Nanobody variants against a HIT domain-containing protein

The target is a HIT domain-containing protein: MSQTYDQDNIFAKLLRNEIPSIRVYEDDDVVAFMDVMPQTTGHTLVVPKKASRNILDADPQILEATIKIVQKIAKAIKKAFNAEGITILQFNEKSGGQTVFHLHFHVMPRFEGDKLLAHNDTMETSENLEKAAQKIREAL

The starting nanobody, numbered sequentially along its chain, is: QLQLVESGGGLVQAGGSMRLSCAASGSIRYYVMGWHRQAPGKQRELVAAIVIDLTRYDDSVKGRFTISRDNTKNTVYLQMNSLKVEDTAVYYCARSDYRGDPEVYWGQGTQVTVSS

Computed backbone of the complex, before any changes:
């Protein structure tokens, strides 16, 4: 019982360059780019290019390639923001918290006493996103 | 529900300029806004998109077209310069959520005709 993949989801459009993004990493299999509604400064999305809805229908070889890049991005973010911790999230289906149905990993720097609670529905400025992206690129 | 109304289309000679407007009945600030076009017998294709102040253009219009927006008027613009006959199409405004369901709201379209 698999769910269908909708080619019109926002990350599919972004991967086709139909929507602008601030990218910090790209190879043949994976793109990483800034979340424009970050929960923390440096909130980065790691997204495999091959279409899959979530982890439940993903090609295992793509998962292997993707998790290596998740690790690379997590290390860069920790260094770039002098973070005390890193949160990595991946959601599957609506009841699991998924809102965009293209497999993606959230990678976020964390600090003691901060709160990872609310959805952020406010877009960050392009200037702040580009500043954060440059710090990440320099720490790769 | 949300309405998008395009205006500014019409007839223009090749090499000329034209500005399209898209008035939204609701906020555009936190959404992806875009212009698409459909020439006779062809599929609808992306022309330009904007989110925040980040822009993306189809290669065929890069350097000639500029997308912009005025969040206080809930209006998106497409400035079209150095127009070519192949730019002739119906132009549609679109609004998409950046997060959540991939629902797209479309306007009714405005005709742009470029004569040689």
């Amino acid at each position: 019982m698999s769910q269908t993949y909708d080619q019109d989801n926002i990350f599919a459009k972004l991967l086709r360059n139909e929507i602008p993004s601030i990218r910090v990493y790209e190879d043949d299999d994976v793109v990483a780019f800034m979340d424009v509604m970050p929960q923390t400064t440096g909130h980065t999305l790691v997204v495999p290019k091959k279409a899959s809805r979530n982890i439940l229908d993903a090609d295992p070889q793509i998962l292997e390639a993707t998790i290596k890049i998740v690790q690379k991005i997590a290390k860069a973010i920790k260094k770039a923001f002098n973070a005390e911790g890193i949160t990595i999230l991946q959601f599957n289906e609506k009841s699991g918290g998924q809102t965009v149905f293209h497999l993606h990993f959230h990678v976020m720097p964390r600090f003691e006493g901060d709160k990872l609670l609310a959805h952020n529905d406010t877009m960050e400025t392009s200037e702040n996103l580009e500043k954060a992206a440059q710090k990440i690129r320099e720490a790769l | 529900q949300l309405q998008l109304v395009e205006s500014g289309g019409g007839l223009v000679q090749a090499g000329g300029s034209m500005r399209l407007s898209c008035a939204a009945s609701g906020s555009i600030r936190y959404y992806v806004m875009g212009w698409h076009r459909q020439a006779p017998g062809k599929q609808r294709e992306l022309v330009a998109a904007i989110v925040i102040d980040l822009t993306r253009y189809d290669d065929s219009v890069k350097g000639r077209f500029t997308i912009s927006r005025d969040n206080t008027k809930n209006t998106v613009y497409l400035q079209m310069n150095s127009l070519k006959v192949e730019d002739t199409a119906v132009y549609y405004c679109a609004r998409s959520d950046y997060r959540g369901d991939p629902e797209v709201y479309w306007g009714q379209g405005t005709q742009v005709t470029v004569s040689s």

Every structure and outcome here is a computed prediction, not a laboratory measurement.

Q: Is Tyr98Met predicted to improve or spoil binding to the target?

A: It seems to do neither, so the starting nanobody remains the working design. Binder Tyr98, in CDR3, rests against target Ile10, Val36 and Met123. Methionine keeps Met123 and trades the others for target Met37, while binder Arg99 switches its salt bridge from target Asp35 to Asp121. The flexible, nonpolar replacement may recover about as much as it gives up.

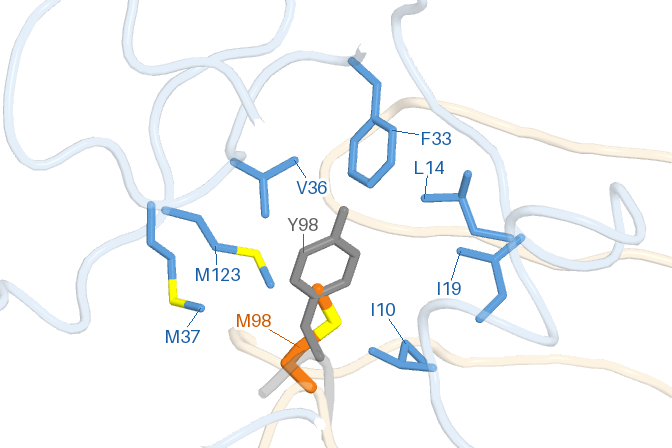
Tyr98Met, with the old side chain gray, the new one orange, and target residues including Ile10, Val36, Met37 and Met123 blue. In every panel, a dashed line is a polar contact in that particular model; some don't hold up in repeat predictions, and the text doesn't count them.

Q: Gain, loss or no change from Thr55Phe?

A: A predicted loss. Binder Thr55, in CDR2, only grazes target Pro20. The phenylalanine variant cannot be placed with confidence, so contacts offer no explanation.

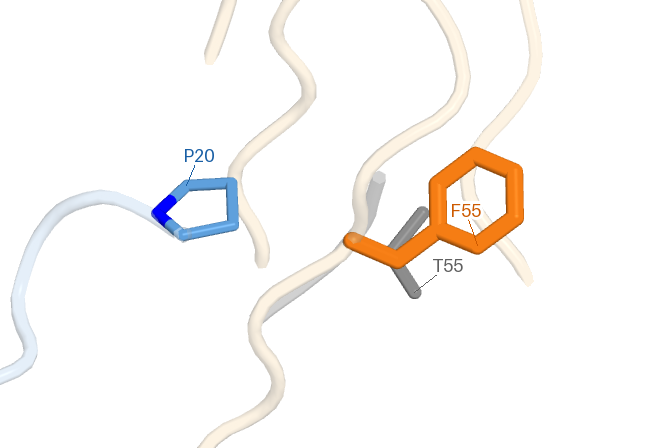
Thr55Phe beside target Pro20.

Q: What is the predicted effect of Tyr30Asn on binding, in brief?

A: Strongly positive, and the edit enters the working design. Binder Tyr30, in CDR1, lies against target Thr122 and Met123. Asparagine instead forms hydrogen bonds to the backbone of target Asp121 and Met123. The exposed backbone of this loop probably suits a short amide better than a bulky ring.

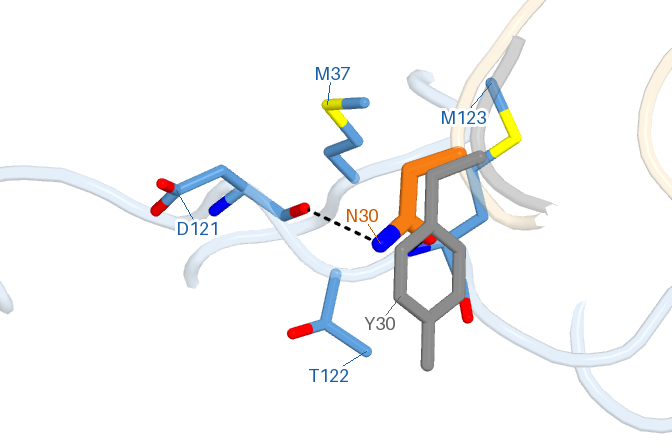
Tyr30Asn with target Met37, Asp121, Thr122 and Met123.

Q: How does Tyr31Asn affect the binder's affinity for the target?

A: There is no discernible effect on predicted affinity, and the edit is not kept. Either side chain at this CDR1 position only brushes target Met123. Some neighboring contacts shift, but the ring itself appears dispensable.

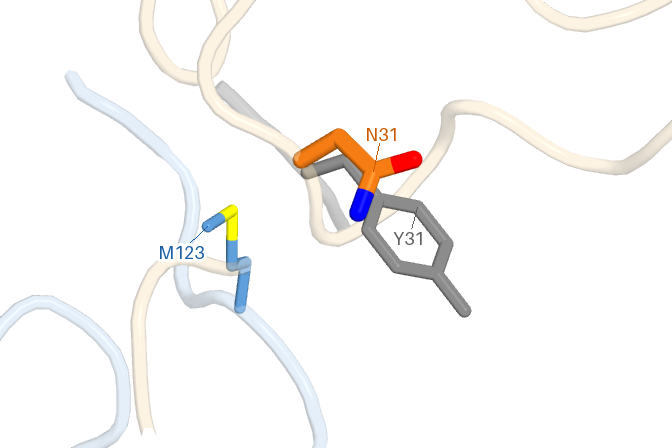
Tyr31Asn beside target Met123.

Q: Does Ile52Asn tend to improve or spoil modelled binding?

A: It tends to spoil it. Binder Ile52, in CDR2, nestles among target Val36, Met123 and Thr125. Asparagine retains Met123 and adds a hydrogen bond to the backbone of target Glu124, but loses Val36 and Thr125. The new bond apparently does not repay the lost nonpolar packing.

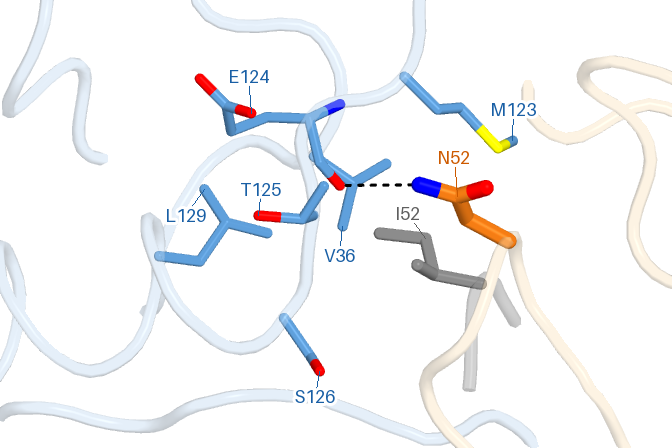
Ile52Asn with target Val36, Met123, Glu124 and Thr125.

Q: Gain, loss or no change from Tyr98Ile?

A: A predicted loss. Like methionine at this CDR3 position, isoleucine gives up target Ile10 and Val36, keeps Met123 and picks up Met37. These contacts alone therefore do not explain why it fares worse. Its stiffer, branched shape may adapt less well, although the two edits are also made on different working designs.

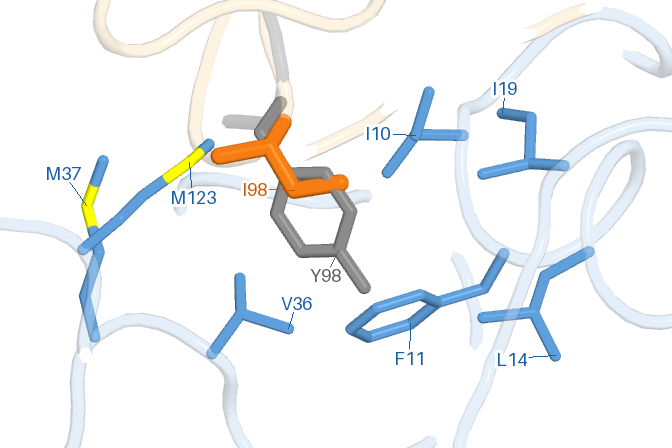
Tyr98Ile with target Ile10, Val36, Met37 and Met123.

Q: In a word or two, what does Ile52His do to predicted binding?

A: Strongly negative. Histidine holds on to target Met123 but lacks isoleucine's contacts with Val36 and Thr125. Binder Asn30 also loses its hydrogen bond to the Met123 backbone. A flat, polar ring seems to fit poorly here and may disturb the neighboring hold on the same target loop.

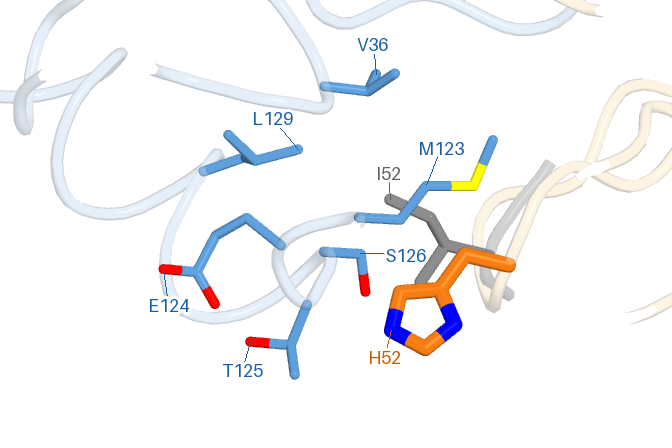
Ile52His with target Val36, Met123, Thr125 and Ser126.

Q: How does Ile52Trp affect affinity for the target?

A: Predicted affinity decreases sharply. Despite its large nonpolar surface, tryptophan packs only against target Met123, and the bond from binder Asn30 to that residue's backbone disappears again. Both rings share this loss while asparagine avoids it, which suggests that bulk and shape account for the larger penalty.

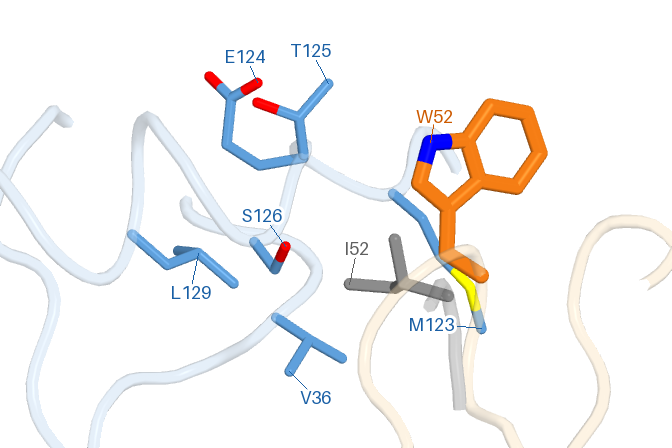
Ile52Trp with target Val36, Met123, Thr125 and Leu129.

Q: Is Val51Ala expected to improve or spoil binding?

A: It is expected to spoil it. Binder Val51, in CDR2, sits against target Pro20 and Met123, whereas alanine scarcely reaches either. Trimming the side chain probably leaves a gap between these nonpolar surfaces.

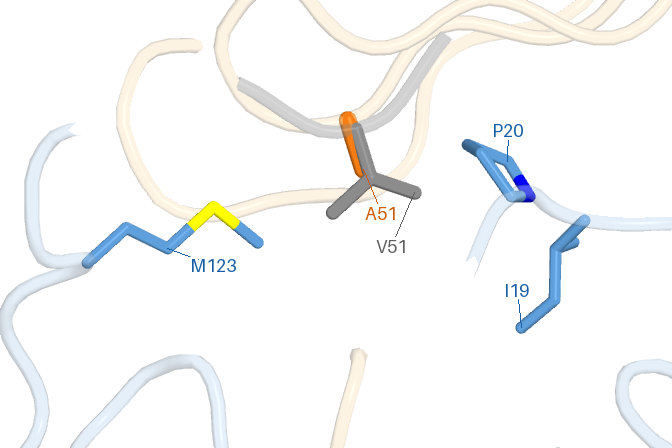
Val51Ala with target Ile19, Pro20 and Met123.

Q: Gain, loss or no change from Tyr31Ile?

A: A large predicted loss. Old and new side chains both make only glancing contact with target Met123, so the contacts do not account for it. Since asparagine is tolerated here, one possibility is that isoleucine's branching close to the backbone disfavors the shape CDR1 needs.

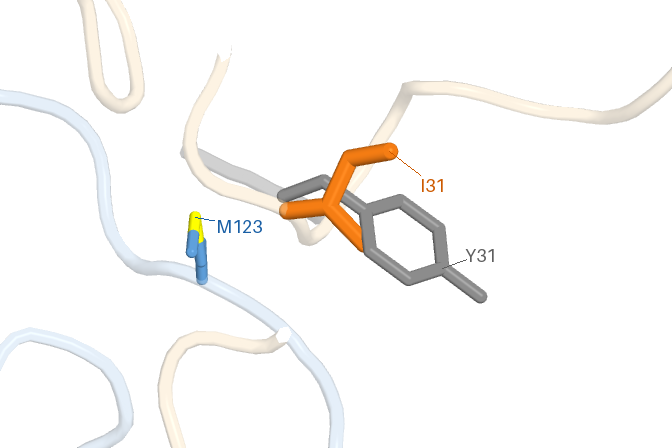
Tyr31Ile beside target Met123.

Q: What is the predicted effect of Ile52Leu on binding?

A: Negative. Leucine preserves the packing against target Val36 and Met123 but touches Ser126 in place of Thr125. Leucine and isoleucine have the same size and similar hydrophobicity, so this site appears sensitive even to where the side chain branches.

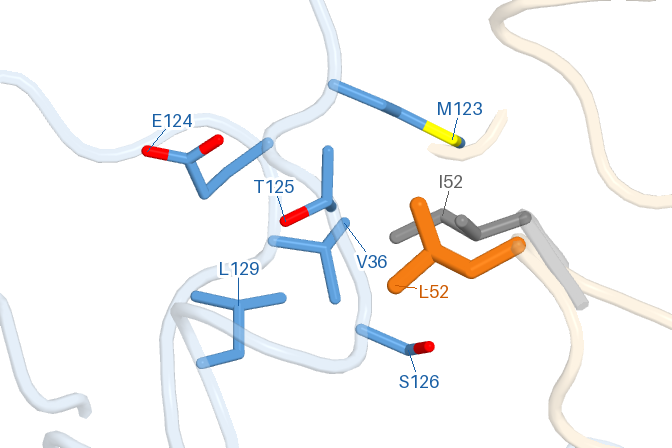
Ile52Leu with target Val36, Met123, Thr125 and Ser126.

Q: What happens to affinity with Pro102Leu?

A: Computed affinity decreases. In the working design, binder Pro102 in CDR3 skims target Asp6, Asp8 and Asn9. Leucine presses more closely on Asp6 and Asn9, while binder Ile52 loses target Thr125. A greasy side chain probably earns little against this polar loop, and removing proline may loosen CDR3.

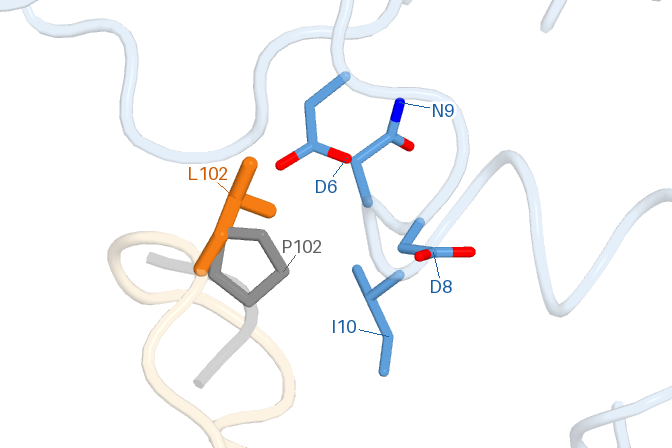
Pro102Leu with target Asp6, Asp8, Asn9 and Ile10.

Q: Does Ser96Glu tend to improve or spoil predicted binding?

A: It tends to improve it, and Glu96 joins Asn30 in the working design. Binder Ser96, in CDR3, has no consistent contact with the target. Glutamate reaches a target helix, lying against Ile10 and Lys13 and forming a salt bridge with Lys13. The benefit likely comes from having both the length to cross the gap and the charge to pair with lysine.

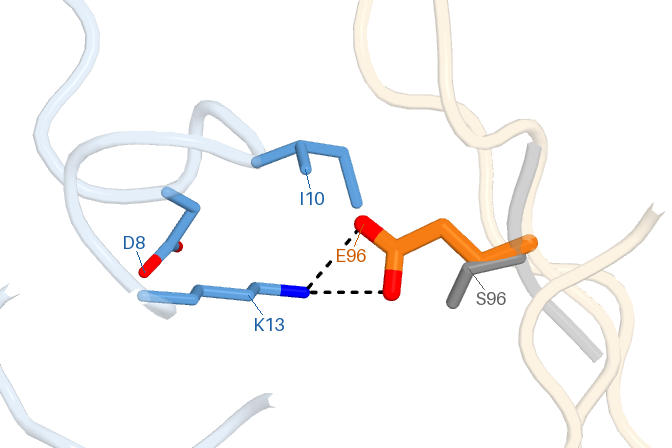
Ser96Glu with target Asp8, Ile10 and Lys13.

Q: Gain, loss or no change from Arg56Val?

A: A predicted gain, and the working design takes it on. Binder Arg56, in CDR2, forms a hydrogen bond to the backbone of target Asn17 and lies along Asn17, Glu18 and Pro20. Valine lets go of Asn17, keeps Glu18 and Pro20, and adds target Ile19. A compact hydrophobic group plausibly suits the nonpolar Ile19 and Pro20 better than a long charged one, even at the cost of the hydrogen bond.

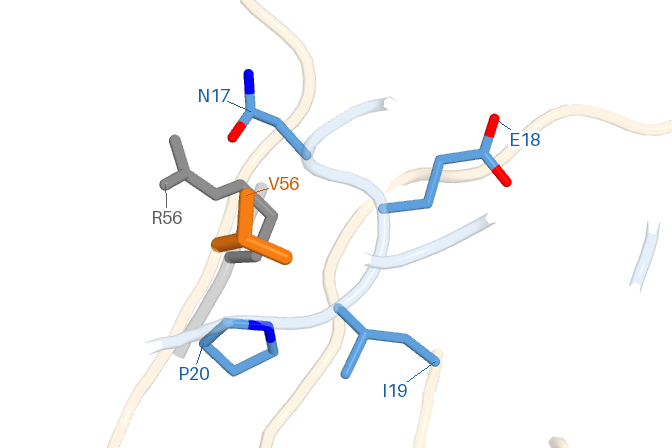
Arg56Val with target Asn17, Glu18, Ile19 and Pro20.

Q: What is the effect of Arg29Lys on modelled binding?

A: Neutral, so arginine stays. Both residues carry a positive charge, and from this CDR1 position both hardly meet target Met123. Elsewhere, binder Asn30 gains contact with target Thr122, while binder Arg99 loses target Met37 and Asn120, with no clear net effect.

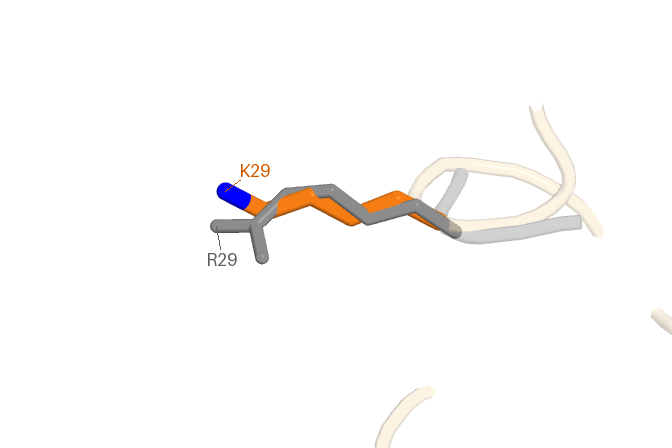
Arg29Lys, with no target residue near enough to be drawn.

Q: How does Arg99Met affect the binder's affinity?

A: Predicted affinity decreases. In the working design, binder Arg99 in CDR3 leans on target Met37 and His119 and forms hydrogen bonds to His119 and the Asn120 backbone. Methionine retains only the Met37 contact. Its side chain cannot donate hydrogen bonds, which probably costs it the hold on His119 and Asn120.

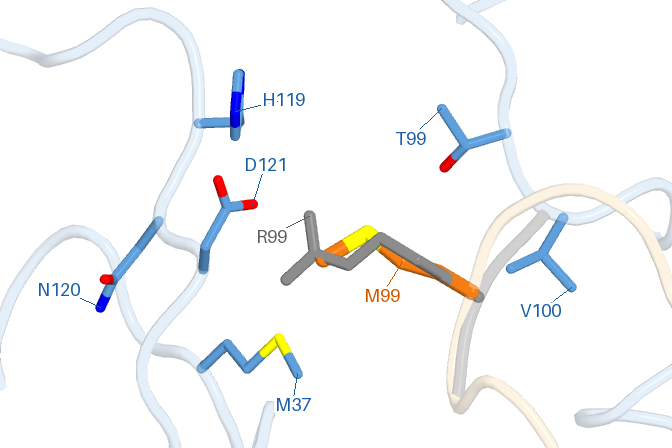
Arg99Met with target Met37, His119, Asn120 and Asp121.

Q: Is Val51Thr predicted to improve or spoil binding?

A: It is predicted to spoil it. Threonine resembles valine in shape and still meets target Pro20 and Met123, but it brings a hydroxyl to a nonpolar patch. Nearby, binder Val32, Ile52 and Val56 lose target Ile19, Val36 and Glu18, respectively. Together with the alanine trial, this suggests that position 51 needs both enough bulk and a nonpolar surface.

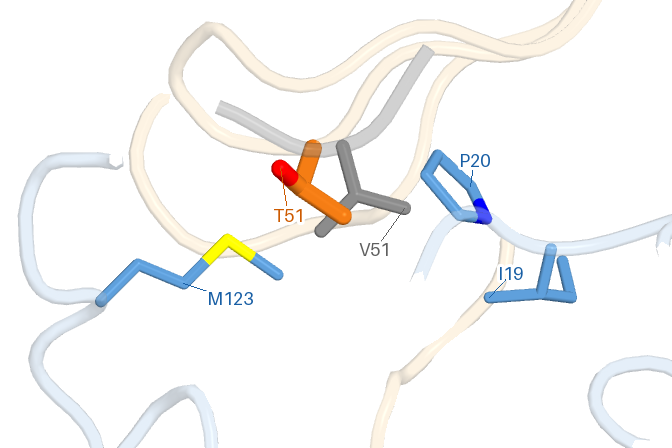
Val51Thr with target Ile19, Pro20 and Met123.

The best design overall carries Tyr30Asn, Arg56Val and Ser96Glu. It ranks far above the start, and its interface is predicted with confidence.

Its sequence is: QLQLVESGGGLVQAGGSMRLSCAASGSIRNYVMGWHRQAPGKQRELVAAIVIDLTVYDDSVKGRFTISRDNTKNTVYLQMNSLKVEDTAVYYCAREDYRGDPEVYWGQGTQVTVSS

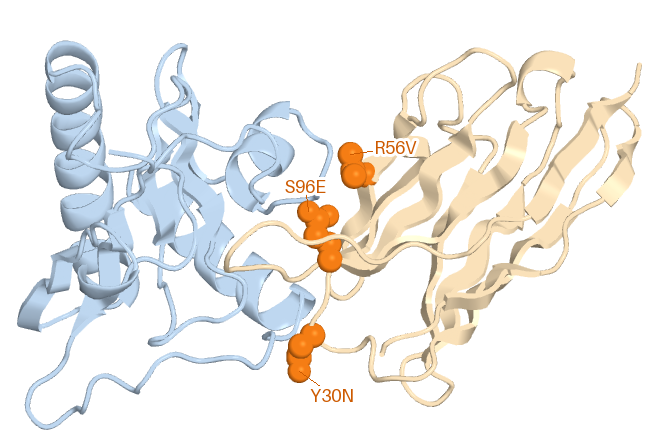
The whole final complex, with the target pale blue, the binder pale orange, and the side chains changed by Tyr30Asn, Arg56Val and Ser96Glu as orange spheres.

Against this target, the predictions favor a closely fitted nonpolar CDR2. Binder Val51 covers target Pro20 and Met123, binder Ile52 fits among target Val36, Met123 and Thr125, and binder Val56 lies along target Glu18 to Pro20. In CDR3, Tyr98 extends this packing to target Ile10, and methionine is a tolerable substitute in the starting design.

Around that patch, they favor polar side chains with specific partners: a short amide at binder position 30 for the backbone of target Met123, a glutamate at 96 for target Lys13, and an arginine at 99 for target His119 and Asn120. Binder Asp53 and Leu54 also meet the target around Ser126, though no trial tests them.

The predictions disfavor a smaller or more polar residue at binder position 51, and every replacement tried at 52, especially the rings. They also argue against isoleucine at 31 or 98, phenylalanine at 55, methionine at 99 and leucine at 102. Positions 31, 55 and 102 make little contact with the target, so a light touch does not mean that a residue is free to change.